A small alanine, surrounded by long lysine and glutamine side chains, is the most distinctive residue of this largely helical, glutamate-rich site on PatD, a heterocyst frequency control protein from Cyanobacteriota. The binder was a nanobody. All structures here were modeled, so each effect on binding is a prediction, not a measurement.

Target: MLPLSYRERYQVFLETLKQLQEHLHTDFNPKQLKAIFSQLQAQFQEEIMSLTGEELTGETRSRWQSSQTEVHRMMRLLQNDMMFLQTSRSSQTSQQRLTTVRDRVGKLIDFADAFTKE

Starting nanobody: QVKLEESGGGSVQAGGSLRLSCAASGHIYMILQMGWFRQVPGKEREGVARIFTGRGYTWYADSVRDRFTISQDNAKNTVYLQMNSLKLEDTAIYYCTLRAVLDDDDGEVYRVWGQGTQVTVSS

Predicted complex (target, then binder):
Amino acid sequence: MLPLSYRERYQVFLETLKQLQEHLHTDFNPKQLKAIFSQLQAQFQEEIMSLTGEELTGETRSRWQSSQTEVHRMMRLLQNDMMFLQTSRSSQTSQQRLTTVRDRVGKLIDFADAFTKE
Amino acid sequence: QVKLEESGGGSVQAGGSLRLSCAASGHIYMILQMGWFRQVPGKEREGVARIFTGRGYTWYADSVRDRFTISQDNAKNTVYLQMNSLKLEDTAIYYCTLRAVLDDDDGEVYRVWGQGTQVTVSS
Repeated sequence: MLPLSYRERYQVFLETLKQLQEHLHTDFNPKQLKAIFSQLQAQFQEEIMSLTGEELTGETRSRWQSSQTEVHRMMRLLQNDMMFLQTSRSSQTSQQRLTTVRDRVGKLIDFADAFTKE
Repeated sequence: QVKLEESGGGSVQAGGSLRLSCAASGHIYMILQMGWFRQVPGKEREGVARIFTGRGYTWYADSVRDRFTISQDNAKNTVYLQMNSLKLEDTAIYYCTLRAVLDDDDGEVYRVWGQGTQVTVSS
């Protein structure tokens, strides 16, 4: 359904999301998390936001556009979550932000994974 | 400062093979991605192959898929490009590139380019 070029771009995005997820669950290292997230943001800007949908038609285009809008919104929310996570000073606040970040990353994985599967 | 040292370029007959190497050196905290781009004079630089060092995911341009293989040696901060079944259209300058976070940096990711190595495929 989606062109191969679209699916490959979402696959790259998905791999970085999975890397971020792994680091969020196993070894929390703020510098490493920031680095992985910075790559995710660059991939989003360079590879995902550049997709126009011009070659998509009908219901496929509409569904893709709606999902892309959600991916944009979730990326902005994740950026805020990551920033707050890095500035938290209490373990309770850090755990609350970490839970939110983990959920956000999981939802983004679901979106990206769906786009890699025709 | 980070430096990329490319090697392995040269001339080969069509159908032949070459192996490119690229070693990164300098004050690197973490490498996130390494890869190869190529450029034919008068054309835009195009991506050839990339490897994402965390999970080892590889990406290839359609024109080289199944003929080229990218691999890495994380202990040496080195990436390799095995180029098989070379064609005339593979003639180009091949540039190694990486994305990394440097030592004493606040997690900002930088892209670094090598100087390029010539690959020439003749009939």

Numbering runs sequentially along each chain rather than following an antibody scheme. The alanine, the target's Ala35, initially lay against the binder's CDR1 and CDR3 loops, while CDR2 covered the target's Val12 and Glu15. Every swap was made in the binder, and each mutant was built on, and compared with, the best design so far.

## Mutant 1: CDR2 and CDR3

The swaps were Phe52→Pro, Tyr57→Phe and Arg99→Val. Phe52 had rested on the target's Val12, Tyr57 on its Gln11, Val12 and Glu15, and Arg99 had formed a salt bridge with its Glu46. Predicted affinity was far lower, and no reliable pose emerged. Losing a ring, a hydroxyl and a charge together left the cause unresolved.

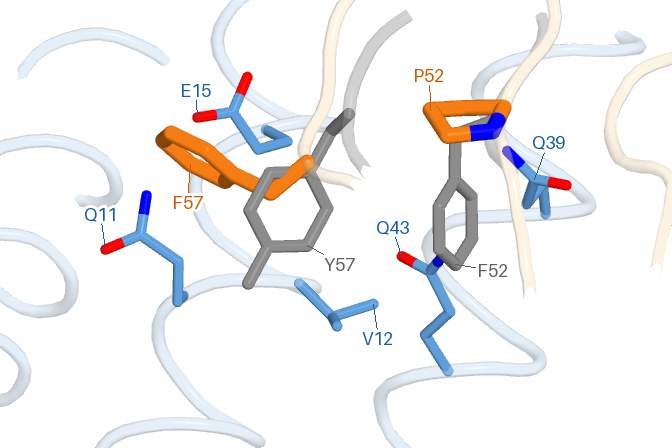
Tyr57→Phe and Phe52→Pro, overlaid on the earlier pose near Gln11, Val12 and Glu15, with old side chains gray, new ones orange and target residues blue. Throughout, dashed lines are the polar contacts of just the one model drawn; the text goes by what most predictions agree on, which may be fewer bonds.

## Mutant 2: CDR2 and CDR3

Arg55→Ser and Arg99→Lys changed two arginines. The first had paired with the target's Glu15 and Glu22, the second with its Glu46. The calculation strongly disfavored this mutant and could not place it with confidence. Serine cannot form salt bridges, and lysine offers fewer hydrogen bonds than arginine, so either swap may have contributed.

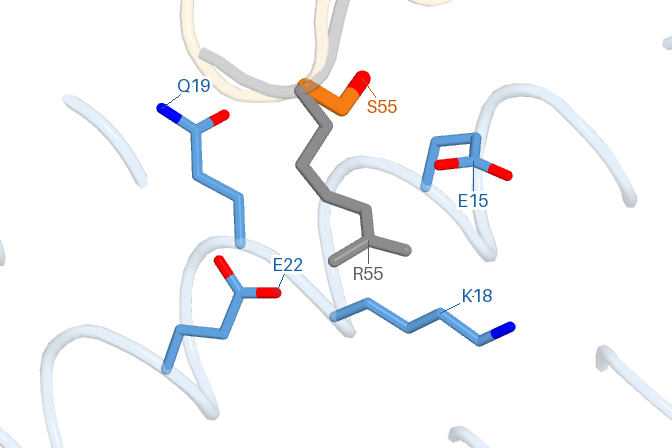
Arg55→Ser, overlaid on the earlier pose, with the target's Glu15, Lys18, Gln19 and Glu22.

## Mutant 3: CDR1 and CDR3

Leu32→Thr replaced a side chain lying on the target's Ala35, Ile36 and Gln39, while Arg99→Tyr replaced the partner of its Glu46. The pair was predicted to strengthen binding, and both swaps were carried forward.

Thr32 hydrogen-bonded to the target's Gln39. Tyr99 lay along the target's Gln39, Ala42 and Gln43 and hydrogen-bonded to its Glu46. The binder's Gln33 also gained a hydrogen bond to the target's Gln43. This polar network plausibly outweighed some lost packing, though neither swap could be credited alone.

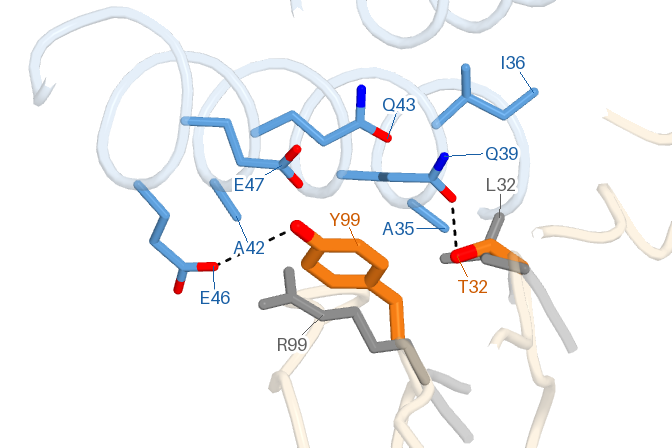
Arg99→Tyr and Leu32→Thr with the target's Ala35, Gln39, Gln43 and Glu46.

## Mutant 4: CDR3

Tyr99→Lys removed the new ring from the target's Gln39, Ala42, Gln43 and Glu46, and Glu108→Asp shortened a residue that only grazed its Ser38. The result was expected to be a much weaker binder, with no dependable pose. Given how little Glu108 touched, lysine was the likelier cause, despite a charge that complements glutamate.

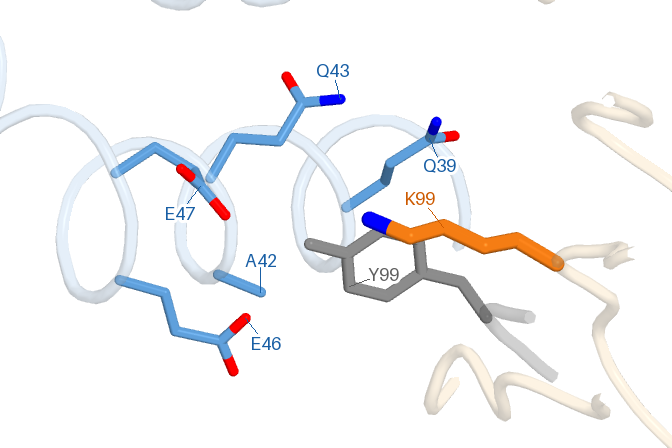
Tyr99→Lys with the target's Gln39, Ala42, Gln43 and Glu46.

## Mutant 5: CDR3

Gly107→Tyr put a ring where glycine had brushed the target's Lys31, Lys34, Ala35 and Ser38. Predicted affinity was essentially unchanged, and the swap was not kept.

Tyr107 packed against the target's Lys31, Lys34 and Ala35, with a backbone hydrogen bond to its Ser38. Losses elsewhere, including the bond from the binder's Gln33 to the target's Gln43, may have canceled the gain.

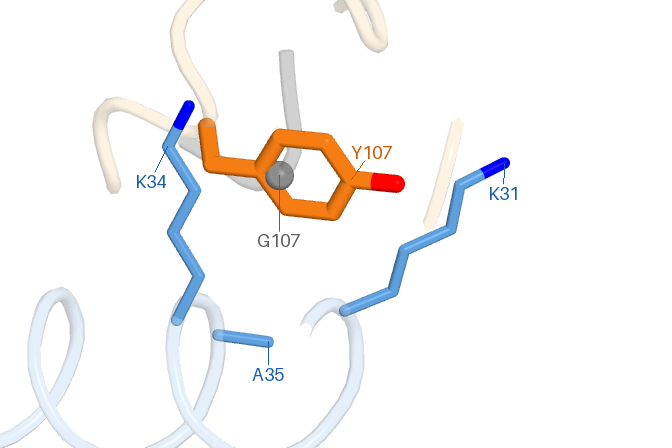
Gly107→Tyr with the target's Lys31, Lys34 and Ala35.

## Mutant 6: CDR1 and CDR3

Thr32→Gly took away the side chain bonded to the target's Gln39, and Asp105→Glu lengthened one at the fringe of its Lys31. Together they were predicted to weaken binding greatly.

Gly32 hardly reached the target, Glu105 made no lasting contact, and the binder's Asp106 lost its salt bridge to the target's Lys34. Emptying position 32 probably mattered, since glycine offers neither a polar group nor much packing surface.

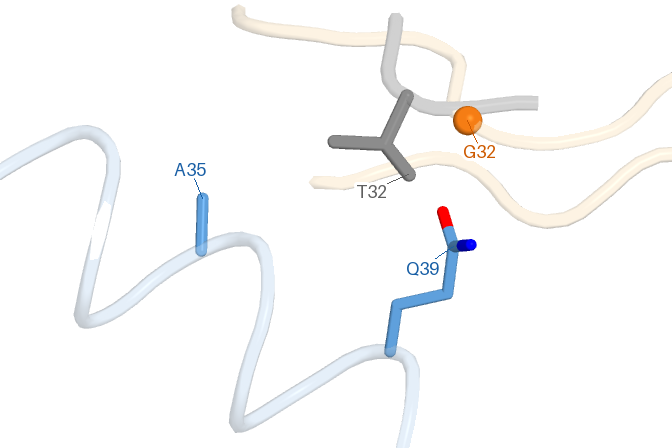
Thr32→Gly with the target's Ala35 and Gln39.

## Mutant 7: CDR2 and CDR3

This mutant combined Tyr57→Pro, Asp105→Lys and Asp106→Pro. Tyr57 had lain on the target's Glu15, Asp105 had skimmed its Lys31, and Asp106 had held its Lys34 through a salt bridge and a backbone hydrogen bond. The calculation disfavored it by a wide margin.

Pro57 still met the target's Glu15, but Lys105 found no stable partner and Pro106 scarcely touched its Lys34. Removing two acids beside target lysines was probably costly, and the prolines may have distorted their loops.

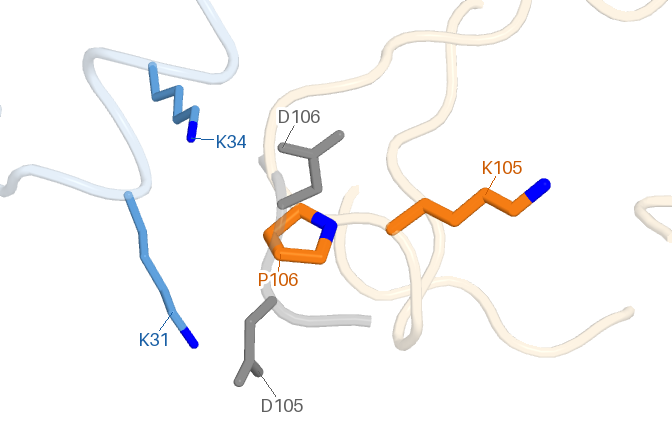
Asp106→Pro and Asp105→Lys with the target's Lys31 and Lys34.

## Mutant 8: CDR3

Arg111→Lys altered a residue that formed salt bridges with the target's Glu46 and Glu47. The swap was predicted to be harmful.

Lys111 made only glancing contact with either acid, and the binder's Gln33 and Tyr99 lost their hydrogen bonds to the target. The charge was unchanged, so arginine's longer reach and broad guanidinium group were probably what mattered.

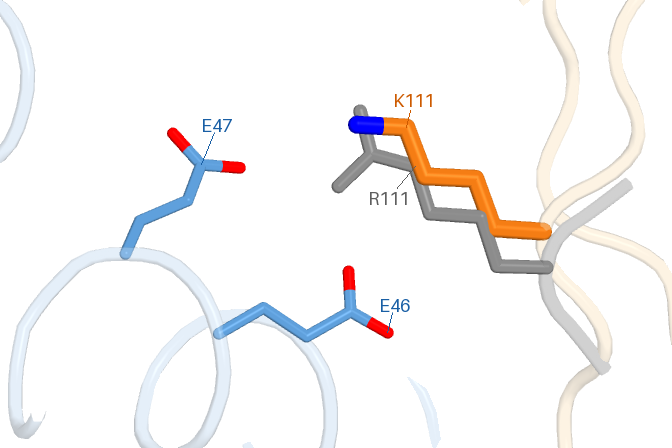
Arg111→Lys with the target's Glu46 and Glu47.

## Mutant 9: CDR3

Asp105→Ser came with Val109→Ile. Asp105 had been marginally in touch with the target's Lys31, while Val109 had sat on its Ser38 and Gln39, with a backbone hydrogen bond to Ser38. Predicted affinity fell.

Ser105 gained a backbone hydrogen bond to the target's Lys31. Ile109 kept the packing but lost the hydrogen bond, and binder contacts with the target's Gln43, Glu46 and Glu47 loosened. The extra bulk may have nudged CDR3 away.

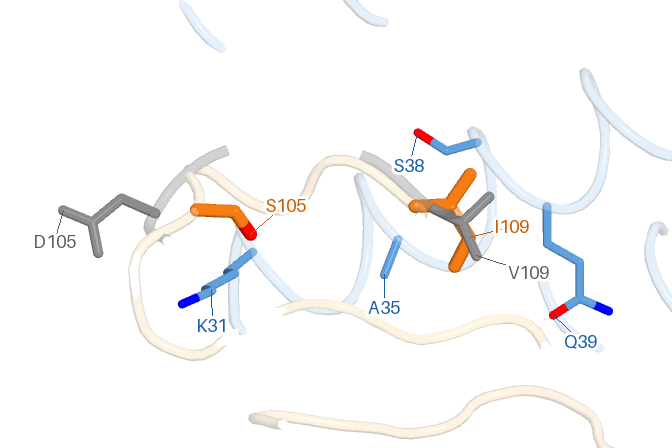
Val109→Ile and Asp105→Ser with the target's Lys31, Ser38 and Gln39.

## Mutant 10: CDR2 and CDR3

The swaps were Phe52→Leu, Arg55→Ser and Tyr99→Glu. In the best design so far, Phe52 covered the target's Glu15, Thr16 and Gln19, Arg55 paired with its Glu22, and Tyr99 bonded to its Glu46. A far weaker binder was expected, and the pose was uncertain. Removing a positive charge and adding a negative one probably suited this acidic surface poorly.

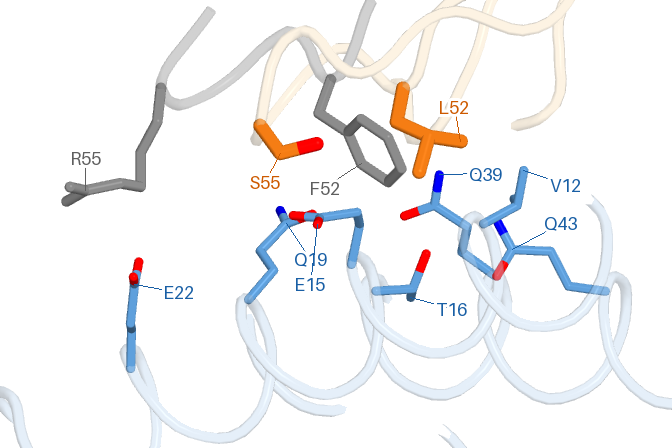
Phe52→Leu and Arg55→Ser with the target's Glu15, Thr16, Gln19 and Glu22.

## Mutant 11: CDR1 and CDR2

Tyr29→Phe, Arg55→Lys and Tyr57→Trp changed residues touching the target's Lys31, Glu22 and Glu15, respectively. The set was predicted to be harmless but brought no gain, and it was not kept.

Both new rings packed where the old ones had, and Lys55 preserved the salt bridge. Aromatic surface and positive charge apparently sufficed at these positions.

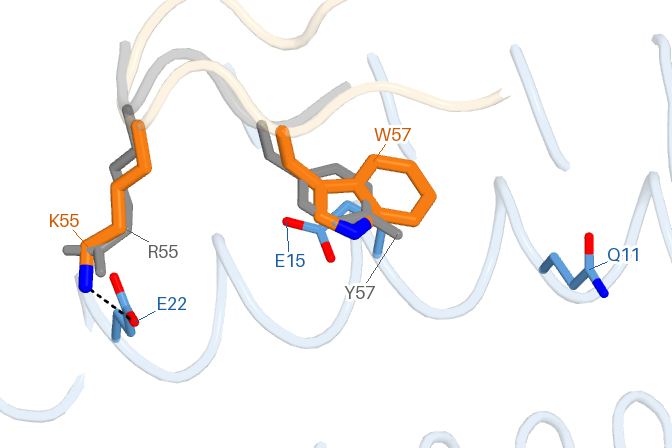
Arg55→Lys and Tyr57→Trp with the target's Gln11, Glu15 and Glu22.

## Mutant 12: CDR2 and CDR3

Phe52→Leu and Arg55→Ser returned with Tyr99→Lys, again changing the residues on the target's Glu15, Thr16, Gln19 and Glu22 and along its Gln39 to Glu46 stretch. Binding was predicted to weaken sharply, and no trustworthy pose was found. Position 99 fared badly with either charge here, so the shared CDR2 swaps, the lost tyrosine, or both could have been responsible.

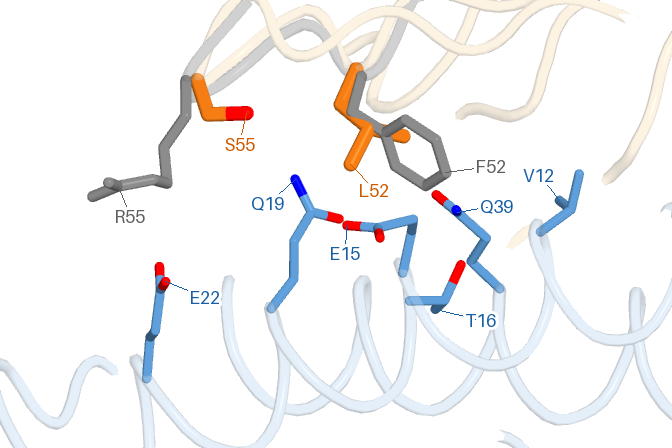
Phe52→Leu and Arg55→Ser, overlaid on the earlier pose, with the target's Glu15, Gln19 and Glu22.

## Mutant 13: CDR2

Gly54→Tyr added a side chain at a position with no consistent target contact. The calculation favored it, and it joined Thr32 and Tyr99 in the best design so far.

Tyr54 packed on the target's Gln19 and His23, although the binder's Arg55 lost its packing against the target's Glu22. The ring probably helped by covering surface that glycine could not reach.

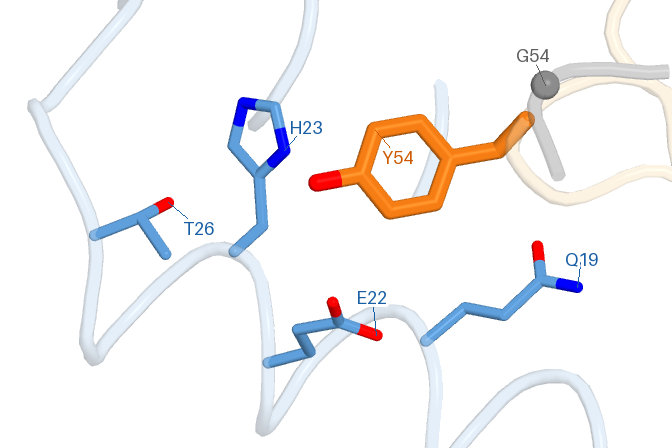
Gly54→Tyr with the target's Gln19, Glu22 and His23.

## Mutant 14: CDR3

Val109→His replaced a compact residue that lay on the target's Ala35, Ser38 and Gln39 and made a backbone hydrogen bond to Ser38. This lone swap was predicted to be very harmful.

His109 packed on the target's Ser38 and Ala42 without that bond, and the binder's Asp105 and Asp106 lost their bonds to the target's Lys31 and Lys34. As with isoleucine, a larger side chain seemed to unseat the loop.

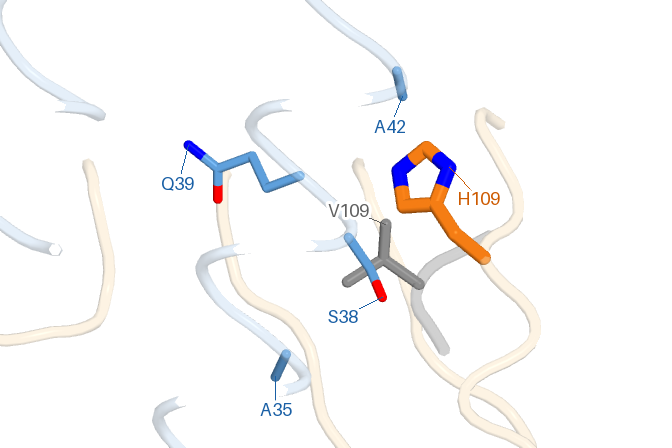
Val109→His with the target's Ala35, Ser38, Gln39 and Ala42.

## Mutant 15: CDR1 and CDR3

Thr32→Phe, Tyr99→Arg and Gly107→Tyr came together. Thr32 had touched the target's Ala35 and bonded to its Gln39, Tyr99 had stretched from its Gln39 to Glu46, and Gly107 had shared a backbone hydrogen bond with its Ala35. Predicted affinity was higher, and all three were carried forward.

The pose shifted. Phe32 covered the target's Ala35, Ile36 and Gln39, Arg99 restored the salt bridge to its Glu46, and Tyr107 lay on its Lys31, Lys34 and Ala35. The binder's Tyr29 and Met30 also gained packing. Tyr107 alone had made no predicted difference earlier, so the benefit may have come from the other swaps or from the combination.

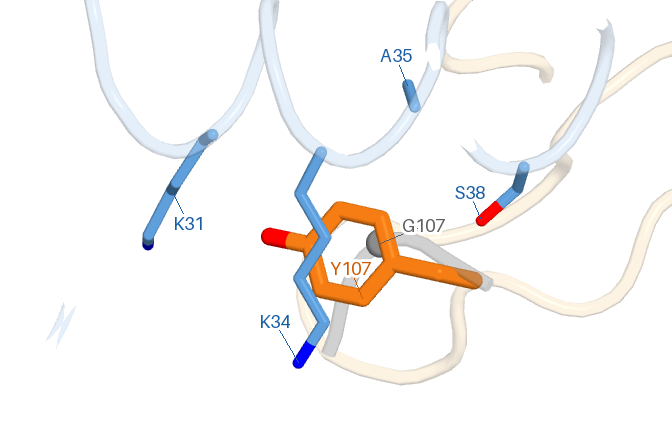
Gly107→Tyr with the target's Lys31, Lys34, Ala35 and Ser38.

## Mutant 16: CDR1 and CDR2

Phe32→Leu, Phe52→Leu and Arg55→Ser changed the residues on the target's Ala35, Ile36 and Gln39, on its Val12, and on its Glu15, respectively. This mutant was expected to be a far weaker binder and could not be positioned reliably. Leu32 had been compatible with the starting pose, which cast more suspicion on the CDR2 pair without separating them.

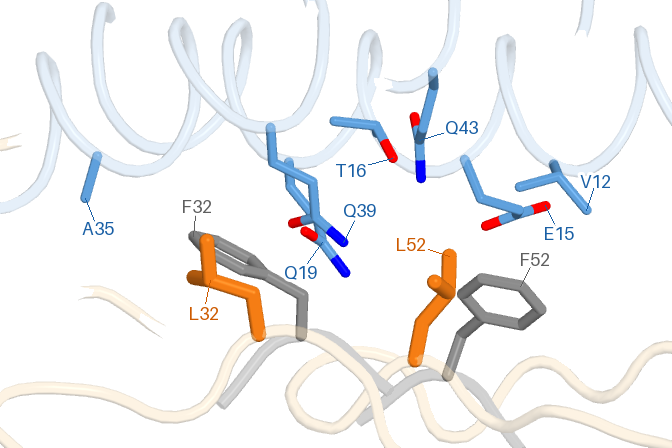
Phe32→Leu and Phe52→Leu with the target's Val12, Glu15, Ala35 and Gln39.

## Mutant 17: CDR1 and CDR3

Tyr29→Thr, Met30→Phe and Tyr107→Ile altered three residues that together covered the target's Lys31, Gln32, Lys34, Ala35 and Ile36. Predicted affinity dropped steeply.

Thr29 lost steady contact, Phe30 touched only lightly, and Ile107 retained just the target's Lys34 and the backbone bond to its Ser38. The binder's Asp104 also lost its salt bridge to the target's Lys31. Thinner coverage of this patch was the likely cause.

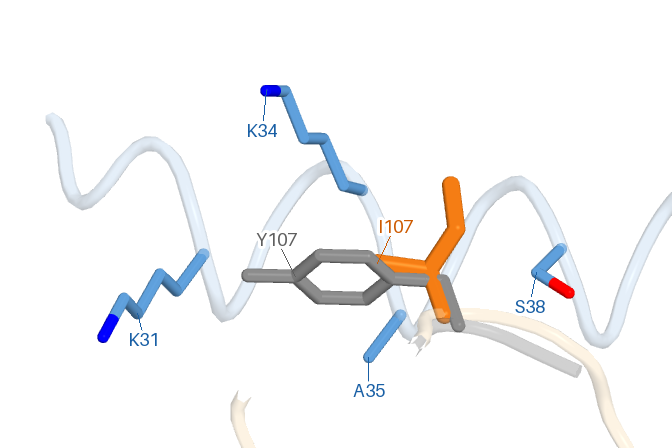
Tyr107→Ile with the target's Lys31, Lys34, Ala35 and Ser38.

## Mutant 18: CDR1, CDR2 and CDR3

The swaps were Phe32→Ile, Tyr54→Asp and Tyr107→Arg. Phe32 and Tyr107 had flanked the target's Ala35, while Tyr54 had packed on its Lys18, Gln19 and Glu22, hydrogen-bonding to Glu22 and the Lys18 backbone. The calculation heavily disfavored the set and gave no credible pose. Beyond the loss of three rings, Asp54 would have faced a glutamate and Arg107 two lysines, making repulsion plausible.

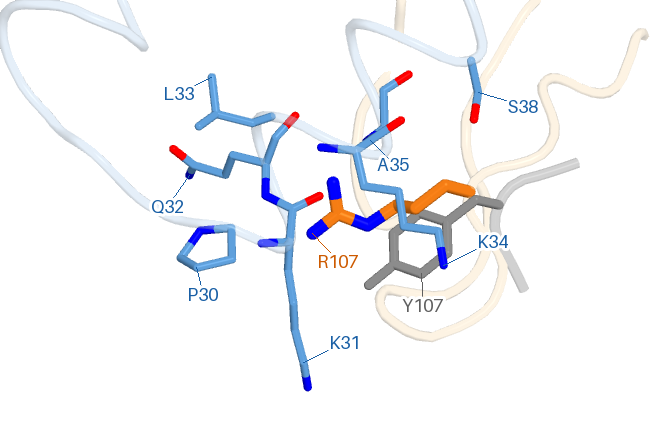
Tyr107→Arg, overlaid on the earlier pose, with the target's Lys31, Lys34, Ala35 and Ser38.

## The design and its site

Mutant 15 was the overall best, with a confidently modeled interface and far higher predicted affinity than the start. Its net swaps were Leu32→Phe, Gly54→Tyr and Gly107→Tyr.

Final nanobody: QVKLEESGGGSVQAGGSLRLSCAASGHIYMIFQMGWFRQVPGKEREGVARIFTYRGYTWYADSVRDRFTISQDNAKNTVYLQMNSLKLEDTAIYYCTLRAVLDDDDYEVYRVWGQGTQVTVSS

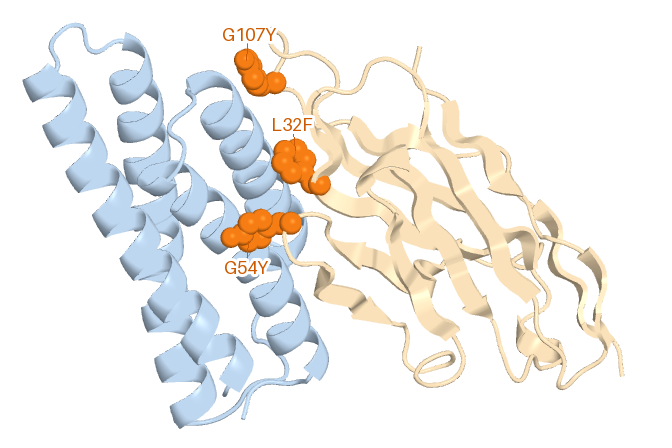
The final complex, with the target pale blue, the binder pale orange and side chains that differ from the start as orange spheres.

The predictions favored surrounding the target's Ala35 with aromatic rings at binder positions 29, 32 and 107, which also covered the neighboring Ile36 and lysine stems, and keeping a compact valine at 109. In CDR2 they favored rings at 52, 54 and 57, along the target's helix from Val12 to Glu22. Tyr54 was the only gain isolated by a single swap.

Around this packing, the favored designs matched charges: arginine or lysine at binder position 55 for the target's Glu15 or Glu22, arginine at 111 and arginine or tyrosine at 99 near its Glu46, and CDR3 aspartates near its Lys31 and Lys34.

The predictions argued most directly against histidine at 109 and lysine at 111. Serine at 55, leucine at 52, lysine at 99, glycine at 32, loop prolines and like charges facing the target also appeared only in disfavored mutants, though always alongside other swaps.